Nanobody mutations against the ethyl tert-butyl ether degradation protein EthD

Target, EthD from Pseudomonadota: MINLTVLYPQPDDVEKFESDYADHIKLFHKRTGLPNDVKPYTVTRFAHGPQGKPPYYLMFSMPFDSAEALELAMTSPGMQAVAADVNRISTWGAPTVLIGQSD

Starting nanobody, numbered sequentially rather than by an antibody scheme: QVQLQESGGGLVQAGGSLRLSCAASGTDFSIFSMGWYRQAPGKERELVAGILGDGMTYYADSVKSRFTISRDNAKNTVYLQMNSLKPEDTAVYYCAALVFGPRITVYWGQGTQVTVSS

Co-folded model of the target and the binder:
Amino acid sequence: MINLTVLYPQPDDVEKFESDYADHIKLFHKRTGLPNDVKPYTVTRFAHGPQGKPPYYLMFSMPFDSAEALELAMTSPGMQAVAADVNRISTWGAPTVLIGQSD
Amino acid sequence: QVQLQESGGGLVQAGGSLRLSCAASGTDFSIFSMGWYRQAPGKERELVAGILGDGMTYYADSVKSRFTISRDNAKNTVYLQMNSLKPEDTAVYYCAALVFGPRITVYWGQGTQVTVSS
Repeated sequence: MINLTVLYPQPDDVEKFESDYADHIKLFHKRTGLPNDVKPYTVTRFAHGPQGKPPYYLMFSMPFDSAEALELAMTSPGMQAVAADVNRISTWGAPTVLIGQSD
Repeated sequence: QVQLQESGGGLVQAGGSLRLSCAASGTDFSIFSMGWYRQAPGKERELVAGILGDGMTYYADSVKSRFTISRDNAKNTVYLQMNSLKPEDTAVYYCAALVFGPRITVYWGQGTQVTVSS
């Protein structure tokens, strides 16, 4: 299983970030044509950690069956626009984009 | 599981037209994008055209303005209208679909041969 993961740094204004992130997710559902209640991804929020506030506030993760499926999804211009929108909403630091393999 | 069936390939003279179809069938699937790829002998498979869930279309530069992709959502079918065909368009054309499930999966058709003679 191949996971596309996006990590967003801690925002100074959580309410503004959450509003922007909601609009970002709406763009994703628009481009894919998914109903709002079909979510092939997970979203994890990090408020606290054992070392104080963690370096990331939010993690998006989306699983793919293969690297080929990920490549085909991410190379379309429409999905590239969704990917570029990550930069618009991550104004308190650059987002971290990771491609991982999990069991 | 999803099965993709291409049709409409064949032999055509340069300047001619062909229309390819790709029908998706199976149980319990949602498709968020479909596209056409082609592979000529000795070359890598390349994008020709694609269509996203919202109907946004995109094309390789080499086919832009000559090829048109469209989709019939009621039939889970995409079409590739190929006009002004050139010998360079000769290839096996494959349909691909990105499908939702527990994981996003790609499915490929078996391919249909397009041969453009000069």

All structures and outcomes here are computed rather than measured, so every ranking is only a prediction about binding.

1. What happens when the binder takes the mutation T105L in CDR3? The candidate ranks far worse than the starting design, which is kept. The original threonine rests against the target's D65, while the leucine version cannot be placed reliably on the target. A bulkier side chain with no hydroxyl may be a poor neighbor for that acidic loop residue.

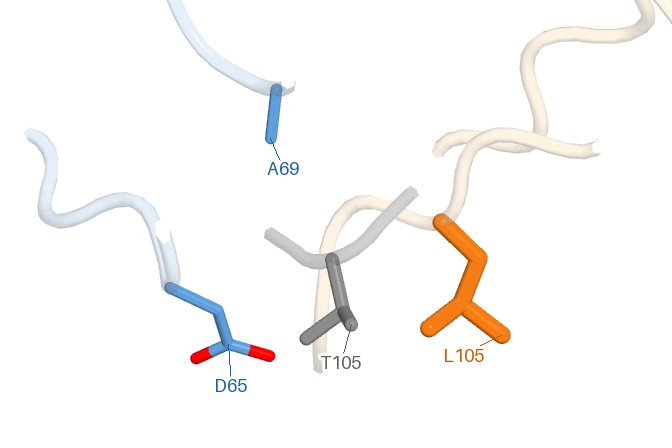
T105L near the target's D65 and A69, with the old side chain in gray, the new one in orange and target residues in blue. Each close-up shows one of several predicted models, with close polar atoms joined by dashes; only those that persist from model to model count as bonds in the text.

2. How does the starting design respond to F32L in CDR1, D54P in CDR2 and V106A in CDR3 together? It ranks far worse, and all three are dropped. The binder's L32 still meets the target's T32. Proline at 54 gives up aspartate's salt bridge to the target's R31 and its contact with K30, lying along R31, T32 and G33 instead. Valine at 106 covers the target's helical E68, A69 and L72, whereas the shorter alanine reaches only A69. Any of these mutations could be responsible.

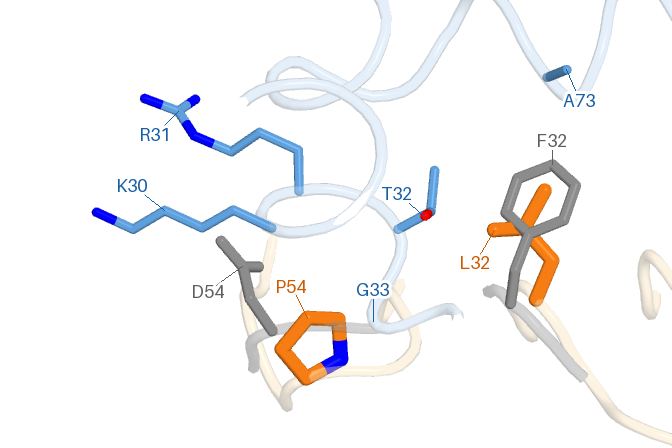
D54P and F32L with the target's K30, R31, T32, G33 and A73.

3. What about L52T in CDR2 combined with R103A and T105S in CDR3? This candidate ranks better and becomes the best design so far. Position 52 only grazes the target before and after. Alanine at 103 loses arginine's salt bridge to the target's D65 but stays against M1, P63, F64 and D65, while serine at 105 adds a hydrogen bond to D65. Small side chains may let CDR3 sit more comfortably here, though the gain belongs to the three mutations as a set.

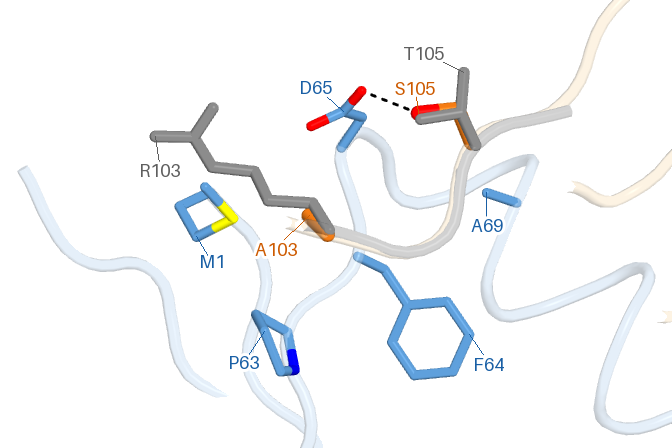
R103A and T105S with the target's M1, P63, F64, D65 and A69.

4. Where does L98P, in CDR3, leave the design? It ranks far worse, so leucine stays. Leucine lies across a nonpolar helix face formed by the target's A69, L72 and A73, but proline only brushes L72. The binder shifts, gaining a hydrogen bond from its framework Y37 to the target's L72 backbone while losing contacts with the target's R31, T32 and S76. Proline probably covers the helix poorly and may also bend the loop.

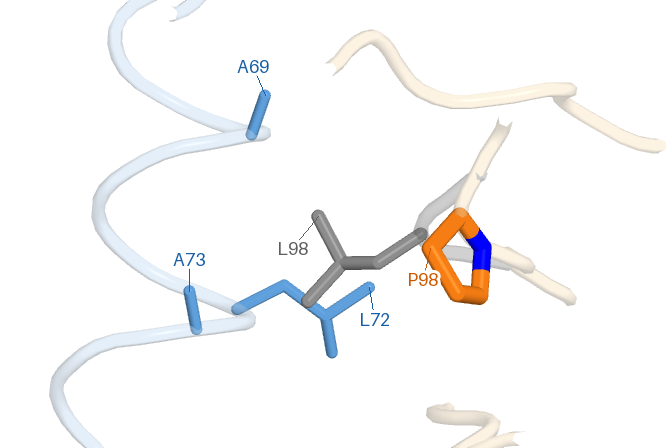
L98P beside the target's A69, L72 and A73.

5. What is the effect of I104Y in CDR3? The result ranks far worse and is set aside. Like isoleucine, tyrosine contacts M62 and F64 on a target strand and forms backbone hydrogen bonds with P63 and D65, and it also reaches P40. The contacts therefore do not explain the drop. A large ring with a polar tip may simply fit this nonpolar site badly.

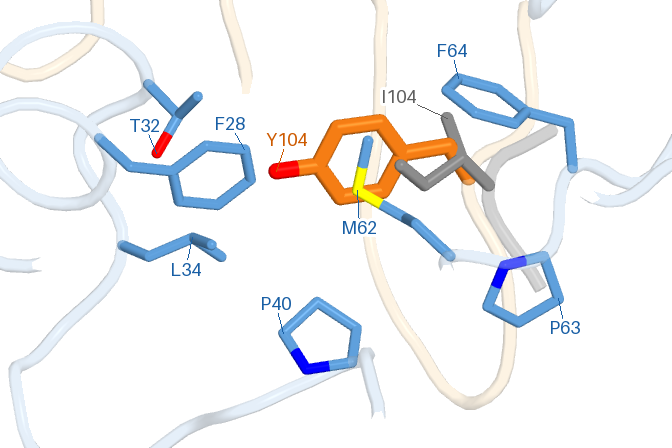
I104Y among the target's F28, T32, L34, P40, M62, P63 and F64.

6. How does S105L fare? It ranks worse than the best design so far, and serine is retained. Leucine still touches the target's D65 but cannot make serine's hydrogen bond, and the binder's A103 loses contact with D65 too. Leucine has now been less favorable than both threonine and serine, which suggests that a small hydroxyl side chain suits this spot.

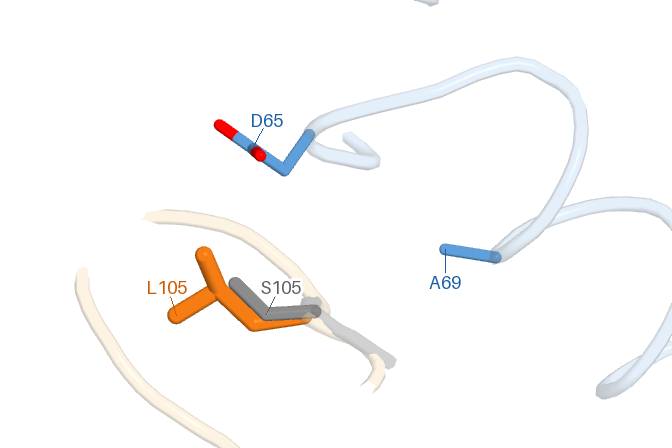
S105L next to the target's D65 and A69.

7. What does L98F do? The candidate ranks worse, leaving leucine in place. Phenylalanine keeps the target's L72 and A73 but loses A69. Contacts also rearrange farther away: the binder's S33 gains a hydrogen bond to the target's T32 backbone, while the binder's D54 leaves the target's K30 and R31. The rigid ring may sit less well on the helix than leucine does, so being hydrophobic seems not to be enough.

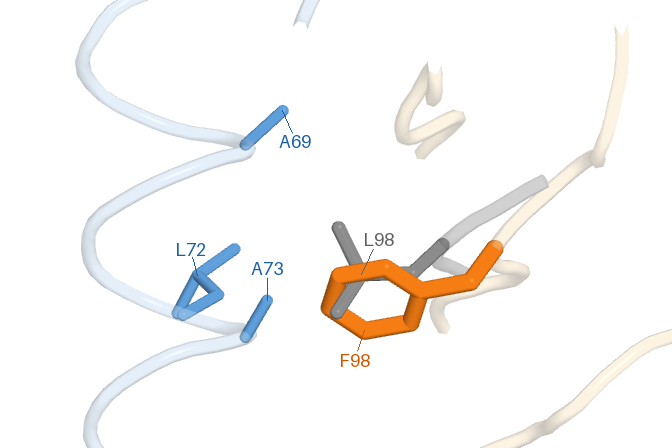
L98F beside the target's A69, L72 and A73.

8. How does M56V in CDR2 compare? It ranks about the same and is not adopted. In the best design so far, methionine touches the target's P77, whereas the shorter valine makes only a glancing contact with R31. The P77 contact apparently contributes little.

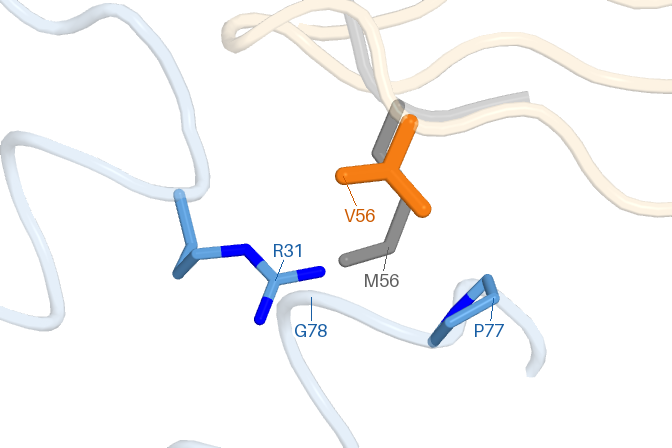
M56V with the target's R31, P77 and G78.

9. What follows from G53L in CDR2 together with L98R and I104V in CDR3? The combination ranks far worse and is discarded. No dependable binding position emerges, so the new contacts are unknown. Leucine adds bulk where glycine skims the target's R31, T32 and G33. Arginine brings a charge to a position facing the target's nonpolar A69, L72 and A73, and valine shortens the side chain against M62 and F64. Each is a plausible cause, but none is tested alone.

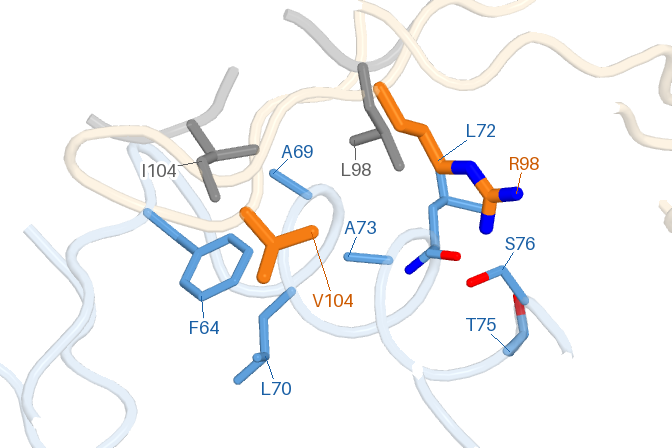
I104V and L98R, with the variant laid onto the earlier design's pose, near the target's F64, A69, L70, L72, A73, T75 and S76.

10. What comes of D54N in CDR2? This mutation ranks better and is carried forward. Aspartate contacts the target's K30 and forms a salt bridge with R31, while the neutral asparagine sits against G33 instead. The binder's I31 now reaches the target's L34 and V38, and the binder's T52 meets the target's T32. The binder's F32, M56 and Y58 lose their respective contacts with the target's T32, P77 and S76. Exposed salt bridges often contribute little, and giving this one up may let the binder settle against the target's nonpolar loop residues.

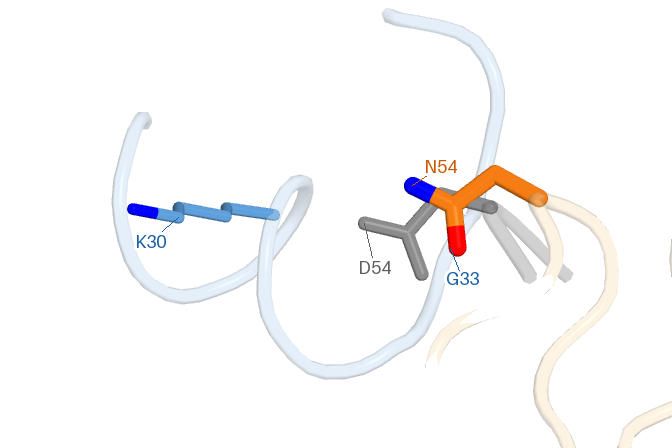
D54N with the target's K30 and G33, the old binder laid onto the new pose.

11. With N54 in place, how does F100Y in CDR3 do? It ranks worse, so phenylalanine remains. Phenylalanine touches the target's T32, L34 and P40, but tyrosine holds only L34. The binder's I31 also parts from the target's L34 and V38, and its M56 from the target's K30. The added hydroxyl is probably hard to accommodate in this largely nonpolar patch.

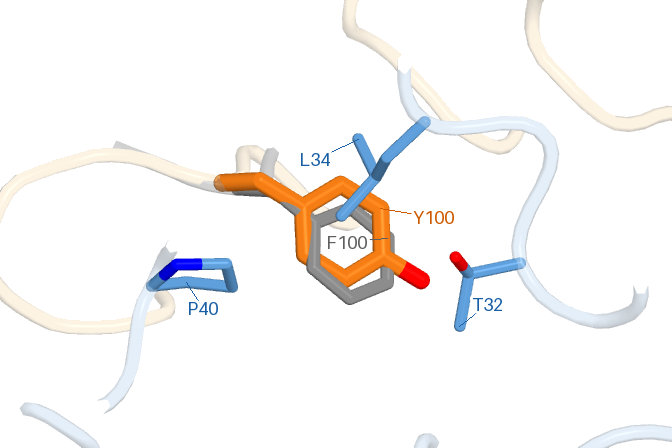
F100Y with the target's T32, L34 and P40.

12. What if T52I, F100N and S105A are made at once? The candidate ranks far worse, and none of the three is kept. The binder docks differently. Position 52 leaves the target's T32 and finds no stable partner, and asparagine at 100 lies by the target's D65, away from T32, L34 and P40. Position 105 moves from the target's D65 to a backbone hydrogen bond with T32. Losing the aromatic ring could have released the original pose, but its effect cannot be separated from the others.

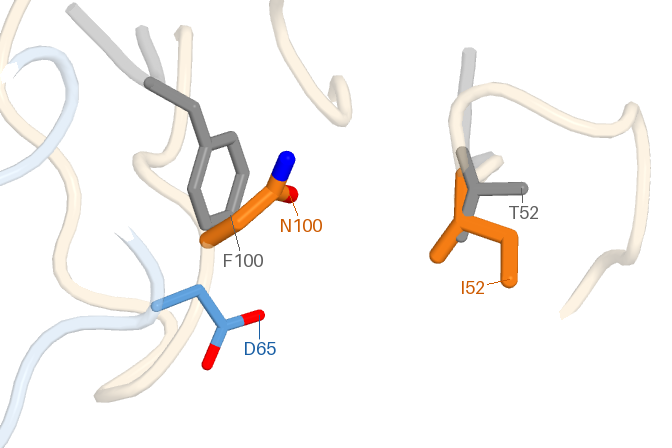
F100N and T52I with the target's D65, the old binder laid onto the new pose.

13. Where does A103G rank? It ranks worse than the best design so far, which keeps its alanine. Alanine nestles against the target's M1, P63 and F64, while glycine comes only loosely near these and D65. The binder's M56 also loses the target's K30. The methyl group likely provides useful packing, and glycine may make CDR3 more flexible just beside its backbone pairing with the target.

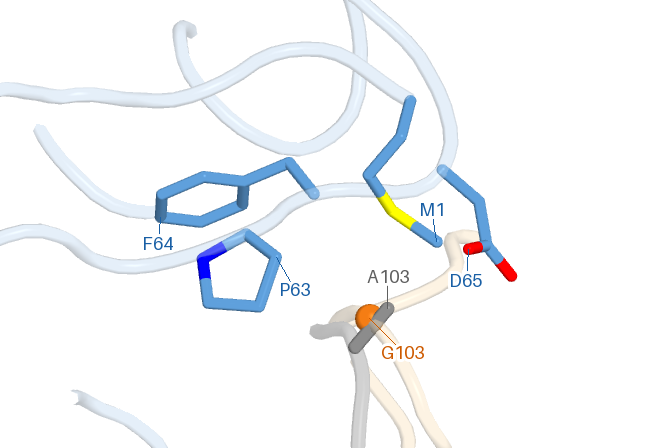
A103G with the target's M1, P63, F64 and D65.

14. How does the design take I104M? It ranks far worse, and isoleucine stays. Methionine preserves the backbone hydrogen bonds and the contacts with the target's M62 and F64, but misses P40, which isoleucine reaches in the best design so far. The binder's F32 also takes over from its I31 at the target's L34. Since tyrosine reaches P40 and also ranks far worse, the likelier common explanation is shape: isoleucine is compact and branched near the backbone, which favors a strand conformation.

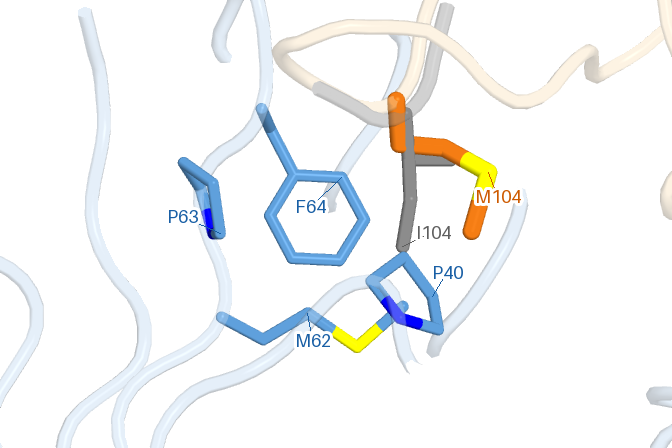
I104M with the target's P40, M62, P63 and F64.

15. What does V106T in CDR3 bring? The candidate ranks far worse and goes no further. Threonine keeps valine's contacts with the target's E68 and A69 and adds L72, but the binder's I31 loses the target's L34 and V38, and its F100 loses the target's T32. The two side chains have nearly the same shape, so the cost may come from burying a hydroxyl against the helix without a hydrogen-bond partner.

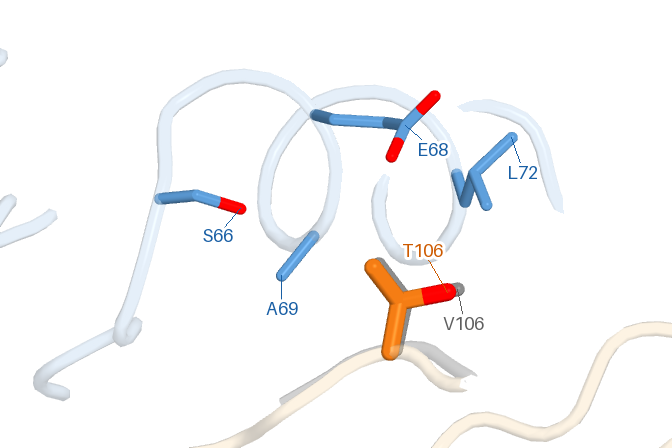
V106T with the target's S66, E68, A69 and L72.

16. What is the outcome of M56I? The ranking is essentially unchanged, and methionine is kept. At this stage methionine lies against the target's K30 and R31. Isoleucine only skims them, while the binder's Y58 regains the target's S76. As with valine, looser contact at position 56 seems to cost little.

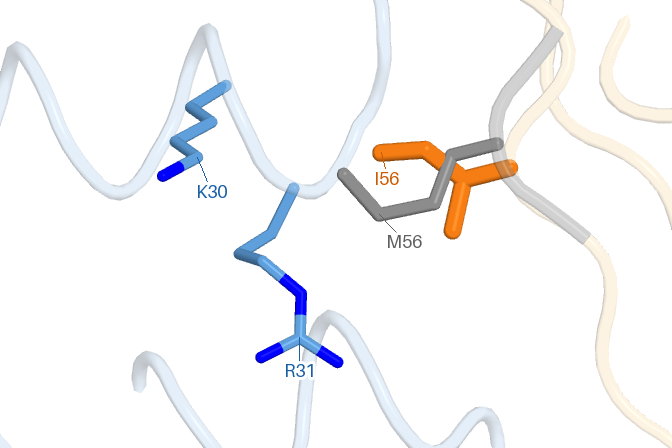
M56I beside the target's K30 and R31.

17. How does I31F in CDR1 turn out? It ranks worse, so isoleucine is retained. Isoleucine fits against the target's L34 and V38, whereas phenylalanine makes no lasting contact. The binder's Y58 picks up the target's S76, but its M56 and F100 lose the target's K30 and T32, respectively. The ring may be too bulky to tuck against this loop.

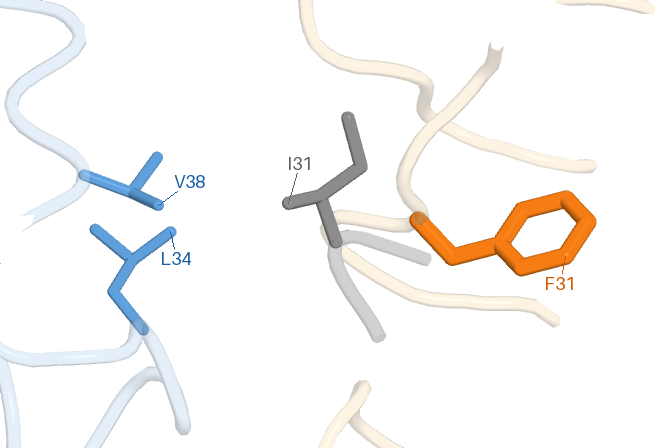
I31F near the target's L34 and V38.

18. What results from F100V, A103D and S105H, all in CDR3? Together they rank far worse and are left behind. The pose shifts, and valine at 100 touches the target's V38 in place of T32, L34 and P40. Aspartate at 103 keeps the target's M1 and P63 but loses F64. Histidine at 105 forms a hydrogen bond to the target's D65, which serine by now only touches. The missing ring or the new negative charge near D65 could outweigh that bond, though the individual effects are unresolved.

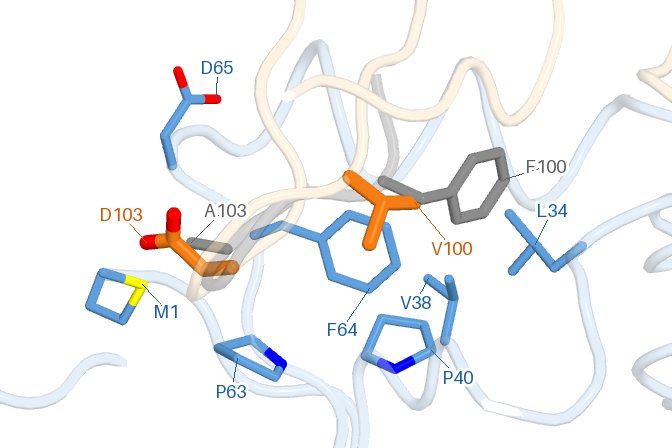
A103D and F100V with the target's M1, L34, V38, P40, P63, F64 and D65.

19. What happens with F100W? The candidate ranks better and becomes the best design so far. Tryptophan keeps phenylalanine's contacts with the target's T32, L34 and P40 and extends to M79, although the binder's A103 slips away from the target's P63. The broader ring system probably fills this nonpolar patch more completely. That suggests tyrosine's difficulty lies in its hydroxyl rather than its size.

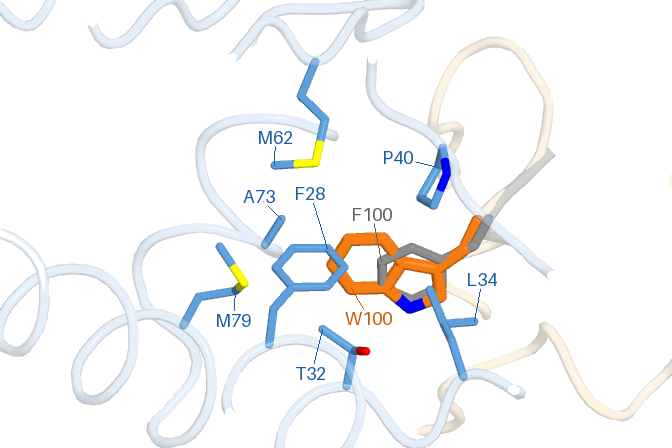
F100W among the target's F28, T32, L34, P40, M62, A73 and M79.

The best design overall carries L52T, D54N, F100W, R103A and T105S. It ranks far better than the start, and its interface is predicted with confidence.

Final nanobody: QVQLQESGGGLVQAGGSLRLSCAASGTDFSIFSMGWYRQAPGKERELVAGITGNGMTYYADSVKSRFTISRDNAKNTVYLQMNSLKPEDTAVYYCAALVWGPAISVYWGQGTQVTVSS

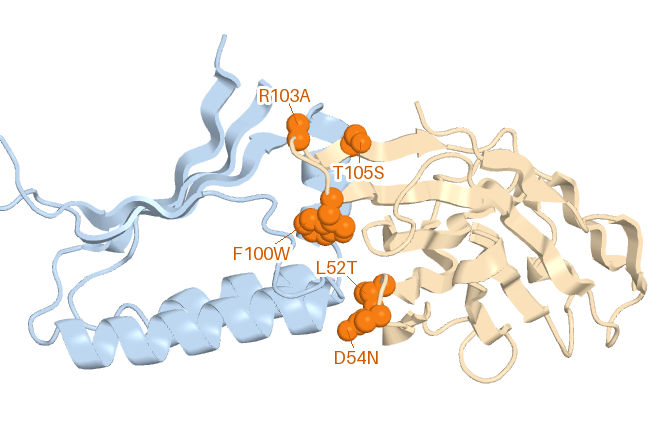
The whole final complex, with the target in pale blue, the binder in pale orange and the side chains that differ from the start as orange spheres.

Against EthD, the predictions favor an interface carried mainly by closely fitted nonpolar side chains in CDR3. Binder position 100 does best with tryptophan, against the target's T32, L34, P40 and M79. Position 104 favors isoleucine, against the target's P40, M62 and F64, with its backbone bonded to P63 and D65. The target's helix from E68 to A73 is best met by the binder's L98 and V106, alongside framework W108, which touches L72 and hydrogen-bonds to E68 but is never varied.

Around this core, the predictions favor alanine at binder position 103 and a small hydroxyl side chain at 105, beside the target's D65. They also favor isoleucine at 31, against the target's L34 and V38, and asparagine over aspartate at 54. Position 56 accepts methionine, valine or isoleucine about equally. Neither starting salt bridge appears necessary.

The predictions weigh against an added hydroxyl at binder positions 100 or 106, phenylalanine at 31 or 98, proline at 98, glycine at 103, tyrosine or methionine at 104, and leucine at 105.